**Interviewer:** The target is a YdhG-like domain-containing protein from Pseudomonadota. Its sequence is: MAEPKTKPTSQSLADFLAGQPDARRRDCEAIDAMMREASGEPAVMWGAIVGYGRYLAPRADGSAYEWPMIGFSPRKQALVLYLMADFEQQAALLSKVGKHTTSKACLYIKRLSDVDAGVLRQMIERSVAAMEPRRIR

The starting binder is a 118-residue nanobody: QVKLEESGGGLVQAGGSLRLSCAASGSTSGILQMGWFRQAPGKEREFVADIFVKDGSTYYADSVKGRFTIYRDNYKNTVYLQMNSLKPEDTAVYYCNALLGRNLELYWGQGTQVTVSS

Co-folded model of the target and the binder:
Amino acid sequence: MAEPKTKPTSQSLADFLAGQPDARRRDCEAIDAMMREASGEPAVMWGAIVGYGRYLAPRADGSAYEWPMIGFSPRKQALVLYLMADFEQQAALLSKVGKHTTSKACLYIKRLSDVDAGVLRQMIERSVAAMEPRRIR
Amino acid sequence: QVKLEESGGGLVQAGGSLRLSCAASGSTSGILQMGWFRQAPGKEREFVADIFVKDGSTYYADSVKGRFTIYRDNYKNTVYLQMNSLKPEDTAVYYCNALLGRNLELYWGQGTQVTVSS
Repeated sequence: MAEPKTKPTSQSLADFLAGQPDARRRDCEAIDAMMREASGEPAVMWGAIVGYGRYLAPRADGSAYEWPMIGFSPRKQALVLYLMADFEQQAALLSKVGKHTTSKACLYIKRLSDVDAGVLRQMIERSVAAMEPRRIR
Repeated sequence: QVKLEESGGGLVQAGGSLRLSCAASGSTSGILQMGWFRQAPGKEREFVADIFVKDGSTYYADSVKGRFTIYRDNYKNTVYLQMNSLKPEDTAVYYCNALLGRNLELYWGQGTQVTVSS
């Protein structure tokens, strides 16, 4: 299996969001502000994922690759937040066990108004804190 | 572990079409999304398109919008990239990838060469 390097694209967040309906775009802009504030990193596009920061992600076979610490992607039925909220403990256990099975590290919301903004901000902050030891500068 | 195998690459004249396939095998439960990147000689790997498994939503790089279509087989972990109106600047090795939802692990295929001649 090849392990090619993944790099962020040069597309701007503004260009990526230009095709979103106004309400969805405003929700994405608010999530962007929360993730920038929590991570101290600018938004960078990783394909269709808006990512913040970089960390060294482990694989079940012991190899590693660079990936955003947190991110989001507006999808057809939901805004997908890639929070990795339980990743800190499970990542450590998975690296010790060997090959892994699949799991979810995503929060799905339809509209930002459907969630408590303070709780969401706290979840984002906890996700960044969990990833901090593996952050790449 | 997931294994991705691309196929369908080849040599085609500008204006022509190709369809790439990517079959996922192994521990494929929980694939969140699949997509295509490409890398031309001496250049960085760039995003082409992806599809989100849960709702079928797609995204395309601006350079391929309107010419390329990504779609997924309803009952298989196989994605396709229909490439129309090909240009010489589309010449690259095309890599399939898959993102798994549990640990957000990213897997890559070995790539398939697409060469567009003028």

Where does it sit?

Designer: Across target strands bearing Tyr65, Trp67, Tyr82 and Tyr108, and the loops around Arg75 and Ala105. Numbering runs sequentially along each chain, with no antibody scheme. Every structure and binding effect we discuss is computed, not measured.

Interviewer: In the binder's CDR2, Asp55 rests against target Lys76 and Gln77 and hydrogen-bonds to their backbone. Is Asp55Ser likely to harm binding?

Designer: Yes, likely very harmful. The candidate has no reliable bound pose. Serine is shorter and uncharged, so it probably cannot hold that backbone as the carboxylate does. The template, meaning the best design so far, remains the starting sequence.

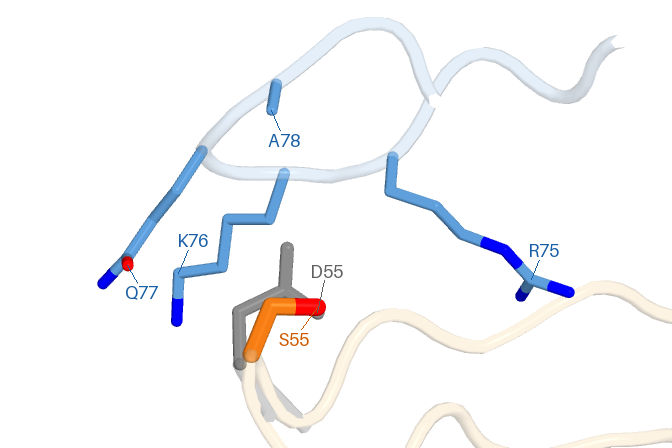
Asp55Ser is laid onto the template's pose, with the old side chain gray, the new one orange, and target Arg75, Lys76, Gln77 and Ala78 blue. Here and below, any dashes link polar atoms that lie close in one sampled model; the text follows the consensus of the predictions, so the two can differ.

Interviewer: Binder Ser57 touches target Arg75 and Lys76, while Gly101 and Glu105 hydrogen-bond to the backbone of target Ala105 and Ala60, respectively. Is the binder improved by Ser57Glu, Gly101Ser and Glu105Asp together?

Designer: It appears not; predicted binding worsens sharply, and no convincing complex emerges. Glutamate might crowd the target loop, or the shorter aspartate might miss Ala60, but the changes can't be judged separately.

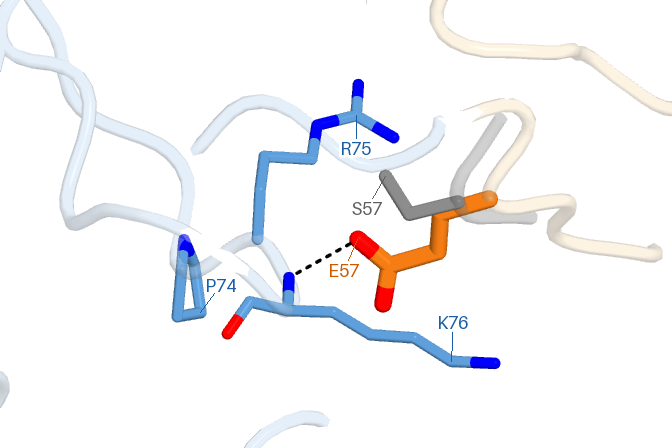
Ser57Glu is shown beside target Pro74, Arg75 and Lys76.

Interviewer: Binder Ser27 has no stable contact, Gly101 has that backbone bond, and Leu104 lies against target Tyr82, Met84 and Ala105. If we make Ser27Tyr, Gly101Asn and Leu104Phe, do we lose affinity?

Designer: No, we are predicted to gain it, and this becomes the template. Tyr27 makes no lasting contact, Asn101 hydrogen-bonds to target Ser103, and Phe104 extends its packing to target Trp67, Leu83 and Cys106. Elsewhere, binder Leu32, Glu105 and Tyr107 pick up target Cys106, Tyr65 and Arg59, respectively. CDR3 may be better seated, though no single change can take the credit.

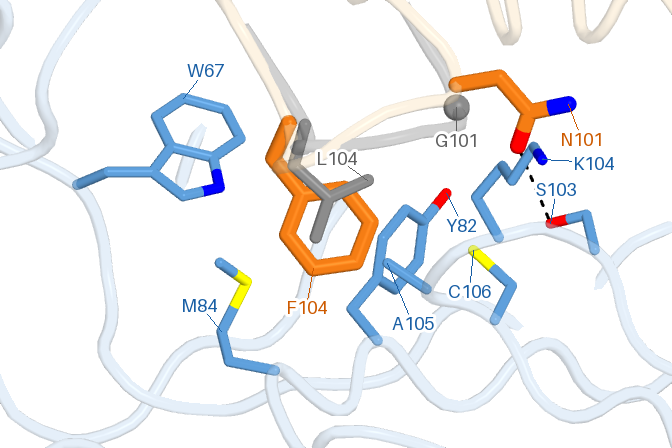
Leu104Phe and Gly101Asn appear with target Trp67, Tyr82, Met84 and Ser103 through Cys106.

Interviewer: Binder Lys54 leans on target Tyr108, and Phe104 has that broad footprint. Does Lys54Gly with Phe104Leu do anything to binding at all?

Designer: Yes, it strengthens predicted binding, and both changes join the template. Gly54 has no stable contact, Leu104 returns to its smaller patch, and binder positions 104 and 105 lose backbone bonds to target Tyr65. The contacts don't explain the gain, but phenylalanine is evidently dispensable.

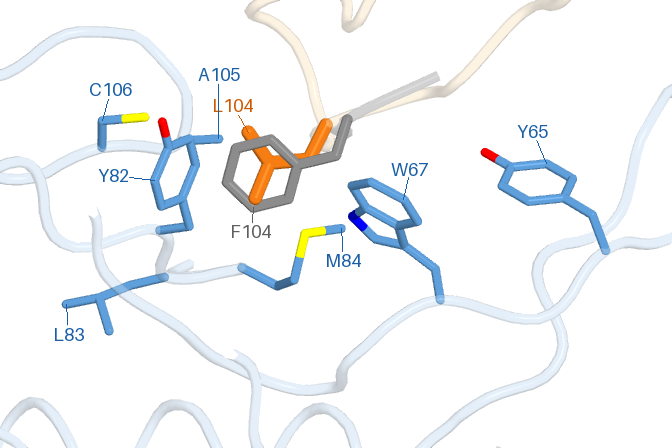
Phe104Leu is shown among target Tyr65, Trp67, Tyr82, Met84 and Ala105.

Interviewer: Binder Phe52 nestles against target Arg75, Val80 and Tyr108. What is the expected binding outcome of Phe52Asp?

Designer: Probably greatly diminished binding, with no dependable pose. An acid near arginine sounds attractive, but this patch seems to need a ring covering its nonpolar surfaces, which a small charged group cannot do.

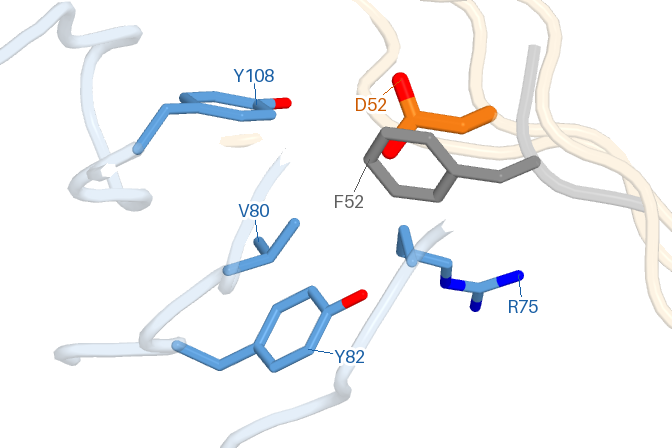
Phe52Asp faces target Arg75, Val80, Tyr82 and Tyr108.

Interviewer: I'm deciding whether to order Asp55Ser with Leu104Met. The aspartate holds target Lys76 and Gln77, and the leucine meets target Tyr82, Met84 and Ala105. Does this candidate bind better or worse than the template?

Designer: Worse; predicted binding drops steeply, and its placement is uncertain. Asp55Ser is damaging alone and could account for this, so we learn little about methionine.

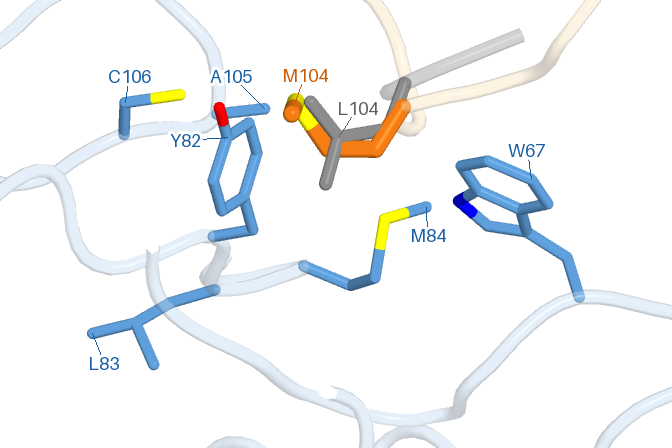
Leu104Met is overlaid on the template's pose near target Trp67, Tyr82, Met84 and Ala105.

Interviewer: Binder Phe52 covers target Arg75, Val80 and Tyr108, while Thr58 only grazes that arginine. Is Phe52Tyr with Thr58Asn likely to be harmful?

Designer: Yes, likely very harmful. Tyr52 keeps target Arg75 and Val80 but loses Tyr108, and Asn58 makes no persistent contact. The added hydroxyl may displace the ring, although losing threonine could also unsettle CDR2.

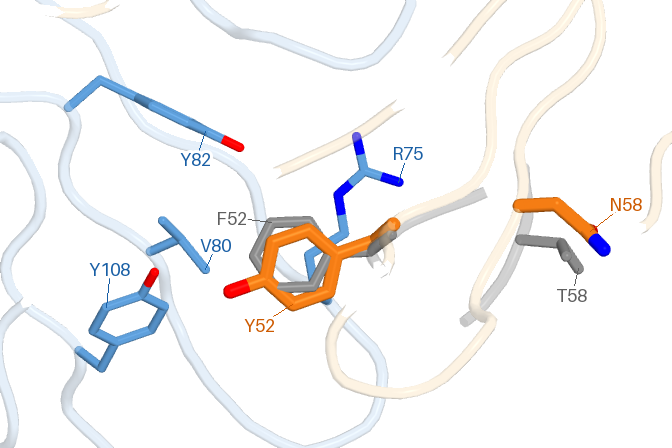
Phe52Tyr and Thr58Asn appear with target Arg75, Val80, Tyr82 and Tyr108.

Interviewer: Binder Tyr59 sits among target Phe16, Ala48, Pro74 and Arg75, hydrogen-bonding to Gln20 and the Pro74 backbone. Binder Asn101 bonds to target Ser103 and touches Lys104. Do Tyr59Trp and Asn101Arg improve the binder?

Designer: It appears not; modelled binding worsens greatly. Trp59 keeps the packing and backbone bond but loses the bond to Gln20. Arg101 merely touches Ser103, and binder Phe37 leaves target Thr9. The lost hydrogen bonds, or positive charge near target Lys104, could be responsible.

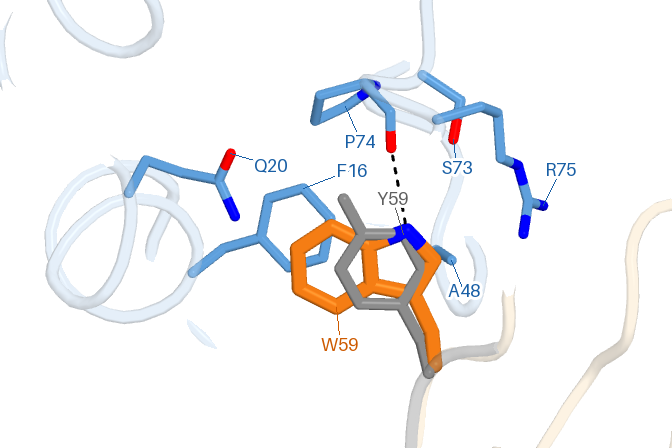
Tyr59Trp is shown with target Phe16, Gln20, Ala48, Pro74 and Arg75.

Interviewer: Binder Asp50, in CDR2, forms a salt bridge with target Arg75. If we make Asp50Tyr, do we lose affinity?

Designer: Yes, predicted affinity falls a long way, and no trustworthy pose remains. Tyrosine removes the arginine's charge partner and adds a bulky ring, and either could disrupt the fit.

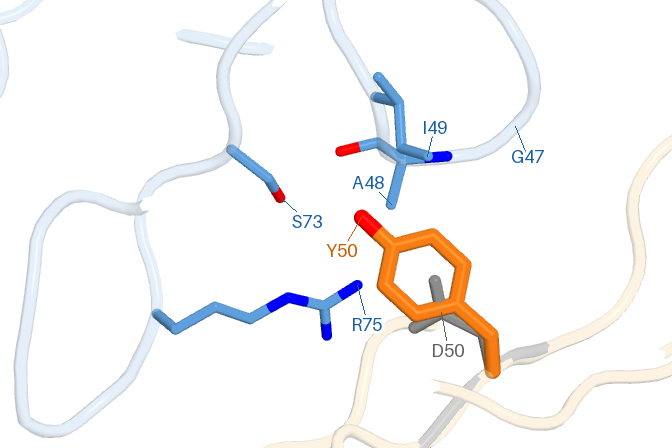
Asp50Tyr is laid onto the template's pose beside target Gly47, Ile49, Ser73 and Arg75.

Interviewer: Binder Tyr59 spans target Phe16, Gln20 and Pro74, whereas Glu105 just brushes target Tyr65. Does Tyr59Ile with Glu105Pro affect binding at all?

Designer: Yes, it severely weakens computed binding, leaving no clear docking arrangement. Isoleucine has neither tyrosine's flat ring nor its hydroxyl, and proline may distort CDR3. Either is a plausible cause.

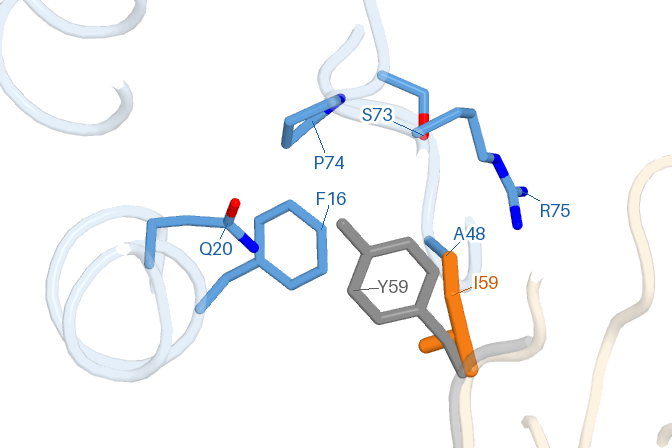
Tyr59Ile is overlaid on the template's pose among target Phe16, Gln20, Pro74 and Arg75.

Interviewer: Binder Arg102 touches target Lys104 despite their like charges, and binder Leu106 contacts target Thr6, Tyr65 and Trp67. What outcome is expected from Arg102Gln with Leu106Val?

Designer: Probably much weaker binding. Gln102 has no stable contact, and Val106 no longer reaches Thr6. Binder Asn101 gains a bond to the target Lys104 backbone, but framework Phe37 and Trp108 lose target Thr9 and Glu3. Lost packing may outweigh any relief from repulsion.

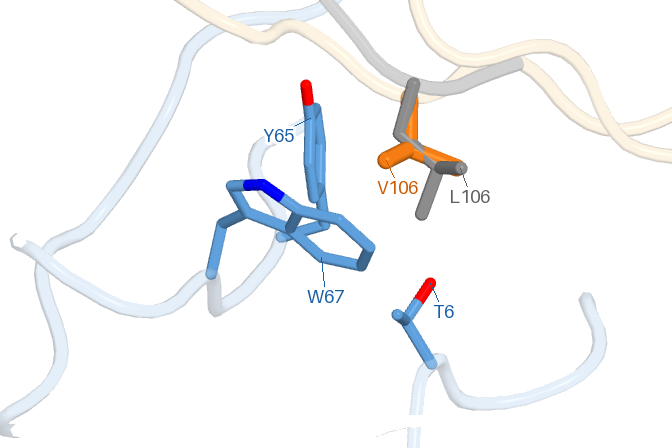
Leu106Val sits beside target Thr6, Tyr65 and Trp67.

Interviewer: In the binder's CDR3, Leu99 lies against target Trp67 and Tyr82. If I order Leu99Val, should I expect better or worse binding than the template's?

Designer: Much worse, by prediction. Valine keeps Trp67 but loses Tyr82, and binder Phe37 loses target Thr9. One carbon shorter, it seems unable to bridge both rings.

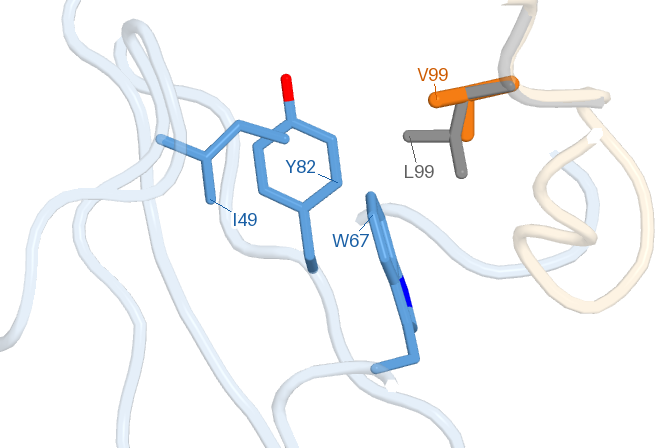
Leu99Val is shown with target Ile49, Trp67 and Tyr82.

Interviewer: Take the same leucine, against target Trp67 and Tyr82. Is Leu99Phe likely to harm binding?

Designer: Yes, likely severely, and the candidate finds no credible pose. Phenylalanine is probably too bulky. Together with valine, it suggests that this space selects for size and shape as well as hydrophobicity.

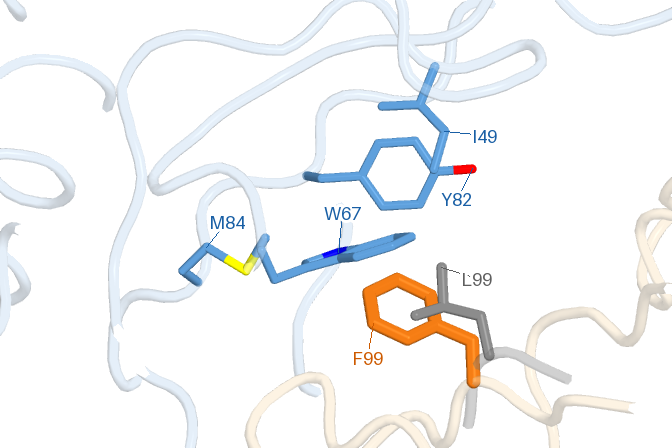
Leu99Phe is shown with target Ile49, Trp67, Tyr82 and Met84.

Interviewer: Binder Asn101 hydrogen-bonds to target Ser103 and rests on Lys104. Is the binder improved by Asn101Asp?

Designer: It appears so; predicted binding improves, and Asp101 enters the template. It keeps those contacts, packs against Ser103 and adds hydrogen bonds to the backbone of target Lys104 and Ala105, though binder Leu32 loses touch with target Tyr82. A carboxylate accepts hydrogen bonds on both oxygens, which probably suits this loop, and the nearby lysine may favor its charge.

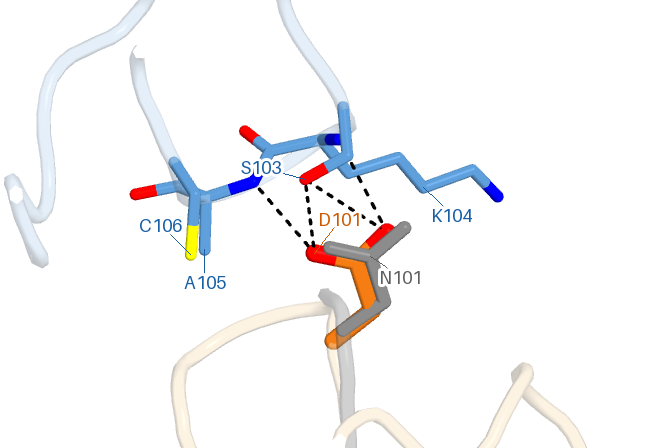
Asn101Asp lies beside target Ser103, Lys104, Ala105 and Cys106.

Interviewer: Binder Asp55 holds target Lys76 and Gln77, Leu104 meets target Tyr82, Met84 and Ala105, and Leu106 meets target Thr6, Tyr65 and Trp67. With Asp55Ala, Leu104Phe and Leu106Lys, do we lose affinity?

Designer: Yes, expected affinity falls heavily, with no reliable complex to inspect. Alanine cannot make aspartate's side-chain bonds, and lysine brings charge to a largely nonpolar contact. Both are suspects, but neither is isolated.

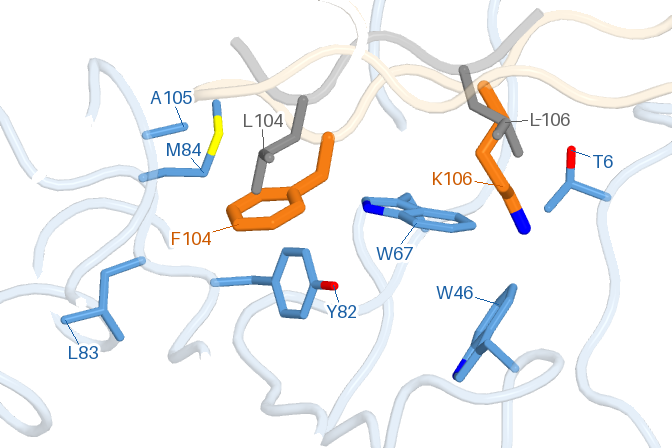
Leu104Phe and Leu106Lys are laid onto the template's pose near target Thr6, Trp67, Tyr82 and Met84.

Interviewer: Binder Ser57 touches target Lys76, Leu104 occupies the patch by target Met84, and Tyr107 rests on target Arg59. Do Ser57Asp, Leu104Phe and Tyr107Arg do anything to binding?

Designer: Yes, they greatly weaken it in the prediction. Asp57 gains a salt bridge to target Arg75 and a bond to the Lys76 backbone, and Phe104 reaches target Cys106. However, Arg107 loses Arg59, perhaps through repulsion, and binder Tyr59 trades its bonds to target Gln20 and Pro74 for one to Gln11. The new contacts may come at the expense of more valuable ones.

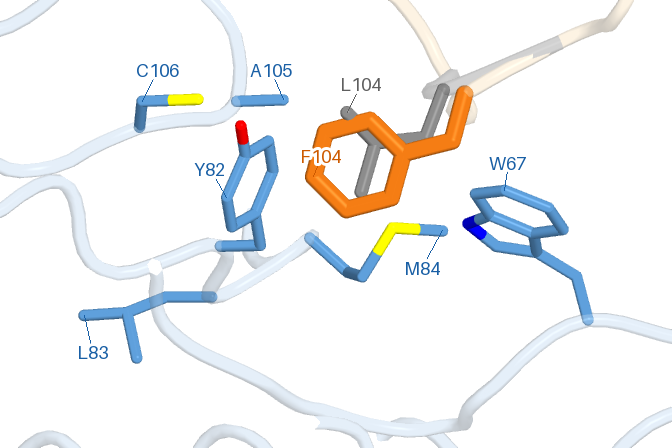
Leu104Phe appears among target Trp67, Tyr82, Met84, Ala105 and Cys106.

Interviewer: In the binder's CDR1, Leu32 touches target Cys106. What is the expected outcome of Leu32Gly?

Designer: Probably far weaker binding. Glycine loses that contact, and binder Asp101 lets go of target Lys104 and bonds to Ser103 through its own backbone instead. Although binder Leu104 picks up Cys106, Leu32 may be needed to brace CDR3.

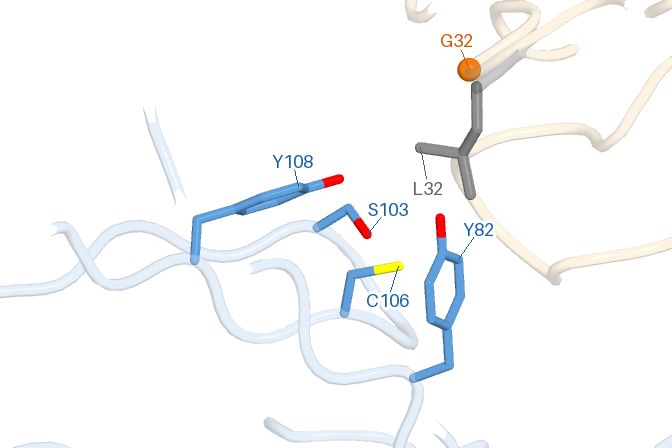
Leu32Gly is shown with target Tyr82, Ser103, Cys106 and Tyr108.

Interviewer: Binder Gln33 hydrogen-bonds to target Tyr82, Leu99 bridges target Trp67 and Tyr82, and Asp101 holds target Ser103 through Ala105. I'm considering ordering Gln33Tyr, Leu99Val and Asp101Trp together. Is that better or worse than the template?

Designer: Worse; predicted binding drops sharply, and the pose is unresolved. Leu99Val is harmful alone, and the large aromatics may further disrupt polar contacts, though their share is unknown.

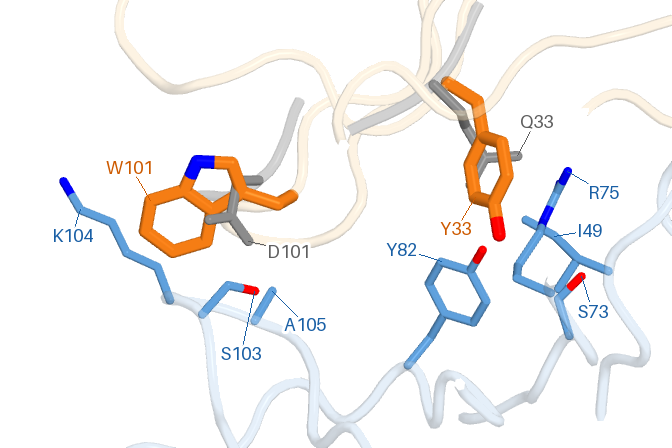
Asp101Trp and Gln33Tyr are overlaid on the template's pose near target Arg75, Tyr82, Ser103 and Lys104.

Interviewer: Which design comes out best overall?

Designer: The template carrying Ser27Tyr, Lys54Gly and Gly101Asp, with position 104 back at leucine. It is predicted to bind far better than the start, and its interface is modelled with confidence. Its sequence is: QVKLEESGGGLVQAGGSLRLSCAASGYTSGILQMGWFRQAPGKEREFVADIFVGDGSTYYADSVKGRFTIYRDNYKNTVYLQMNSLKPEDTAVYYCNALLDRNLELYWGQGTQVTVSS

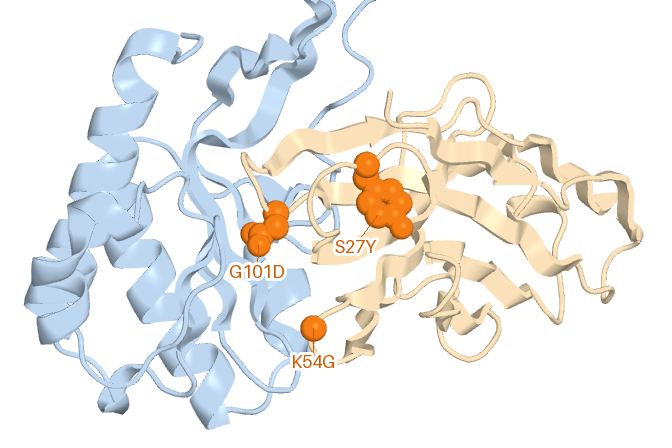
The whole final complex shows the target in pale blue and the binder in pale orange, with side chains that differ from the start as orange spheres.

Interviewer: So what does this target want from a binder?

Designer: The predictions favor well-placed acids around closely fitted hydrophobic groups. On the binder, Asp50 pairs with target Arg75, Asp55 holds the target backbone at Lys76 and Gln77, and Asp101 holds the target loop from Ser103 to Ala105. For packing, they favor binder Phe52 against target Val80 and Tyr108, Leu99 across target Trp67 and Tyr82, and Leu32 on target Cys106. Single changes support each of these positions.

They also favor keeping binder Tyr59, with its ring and hydrogen bonds, and the leucines at 104 and 106, though that evidence comes from combined changes. They argue against removing those acids, putting charge at 52, shrinking or enlarging Leu99, or stripping the side chain from 32. Extra contacts alone are a poor guide, especially when established ones are lost along the way.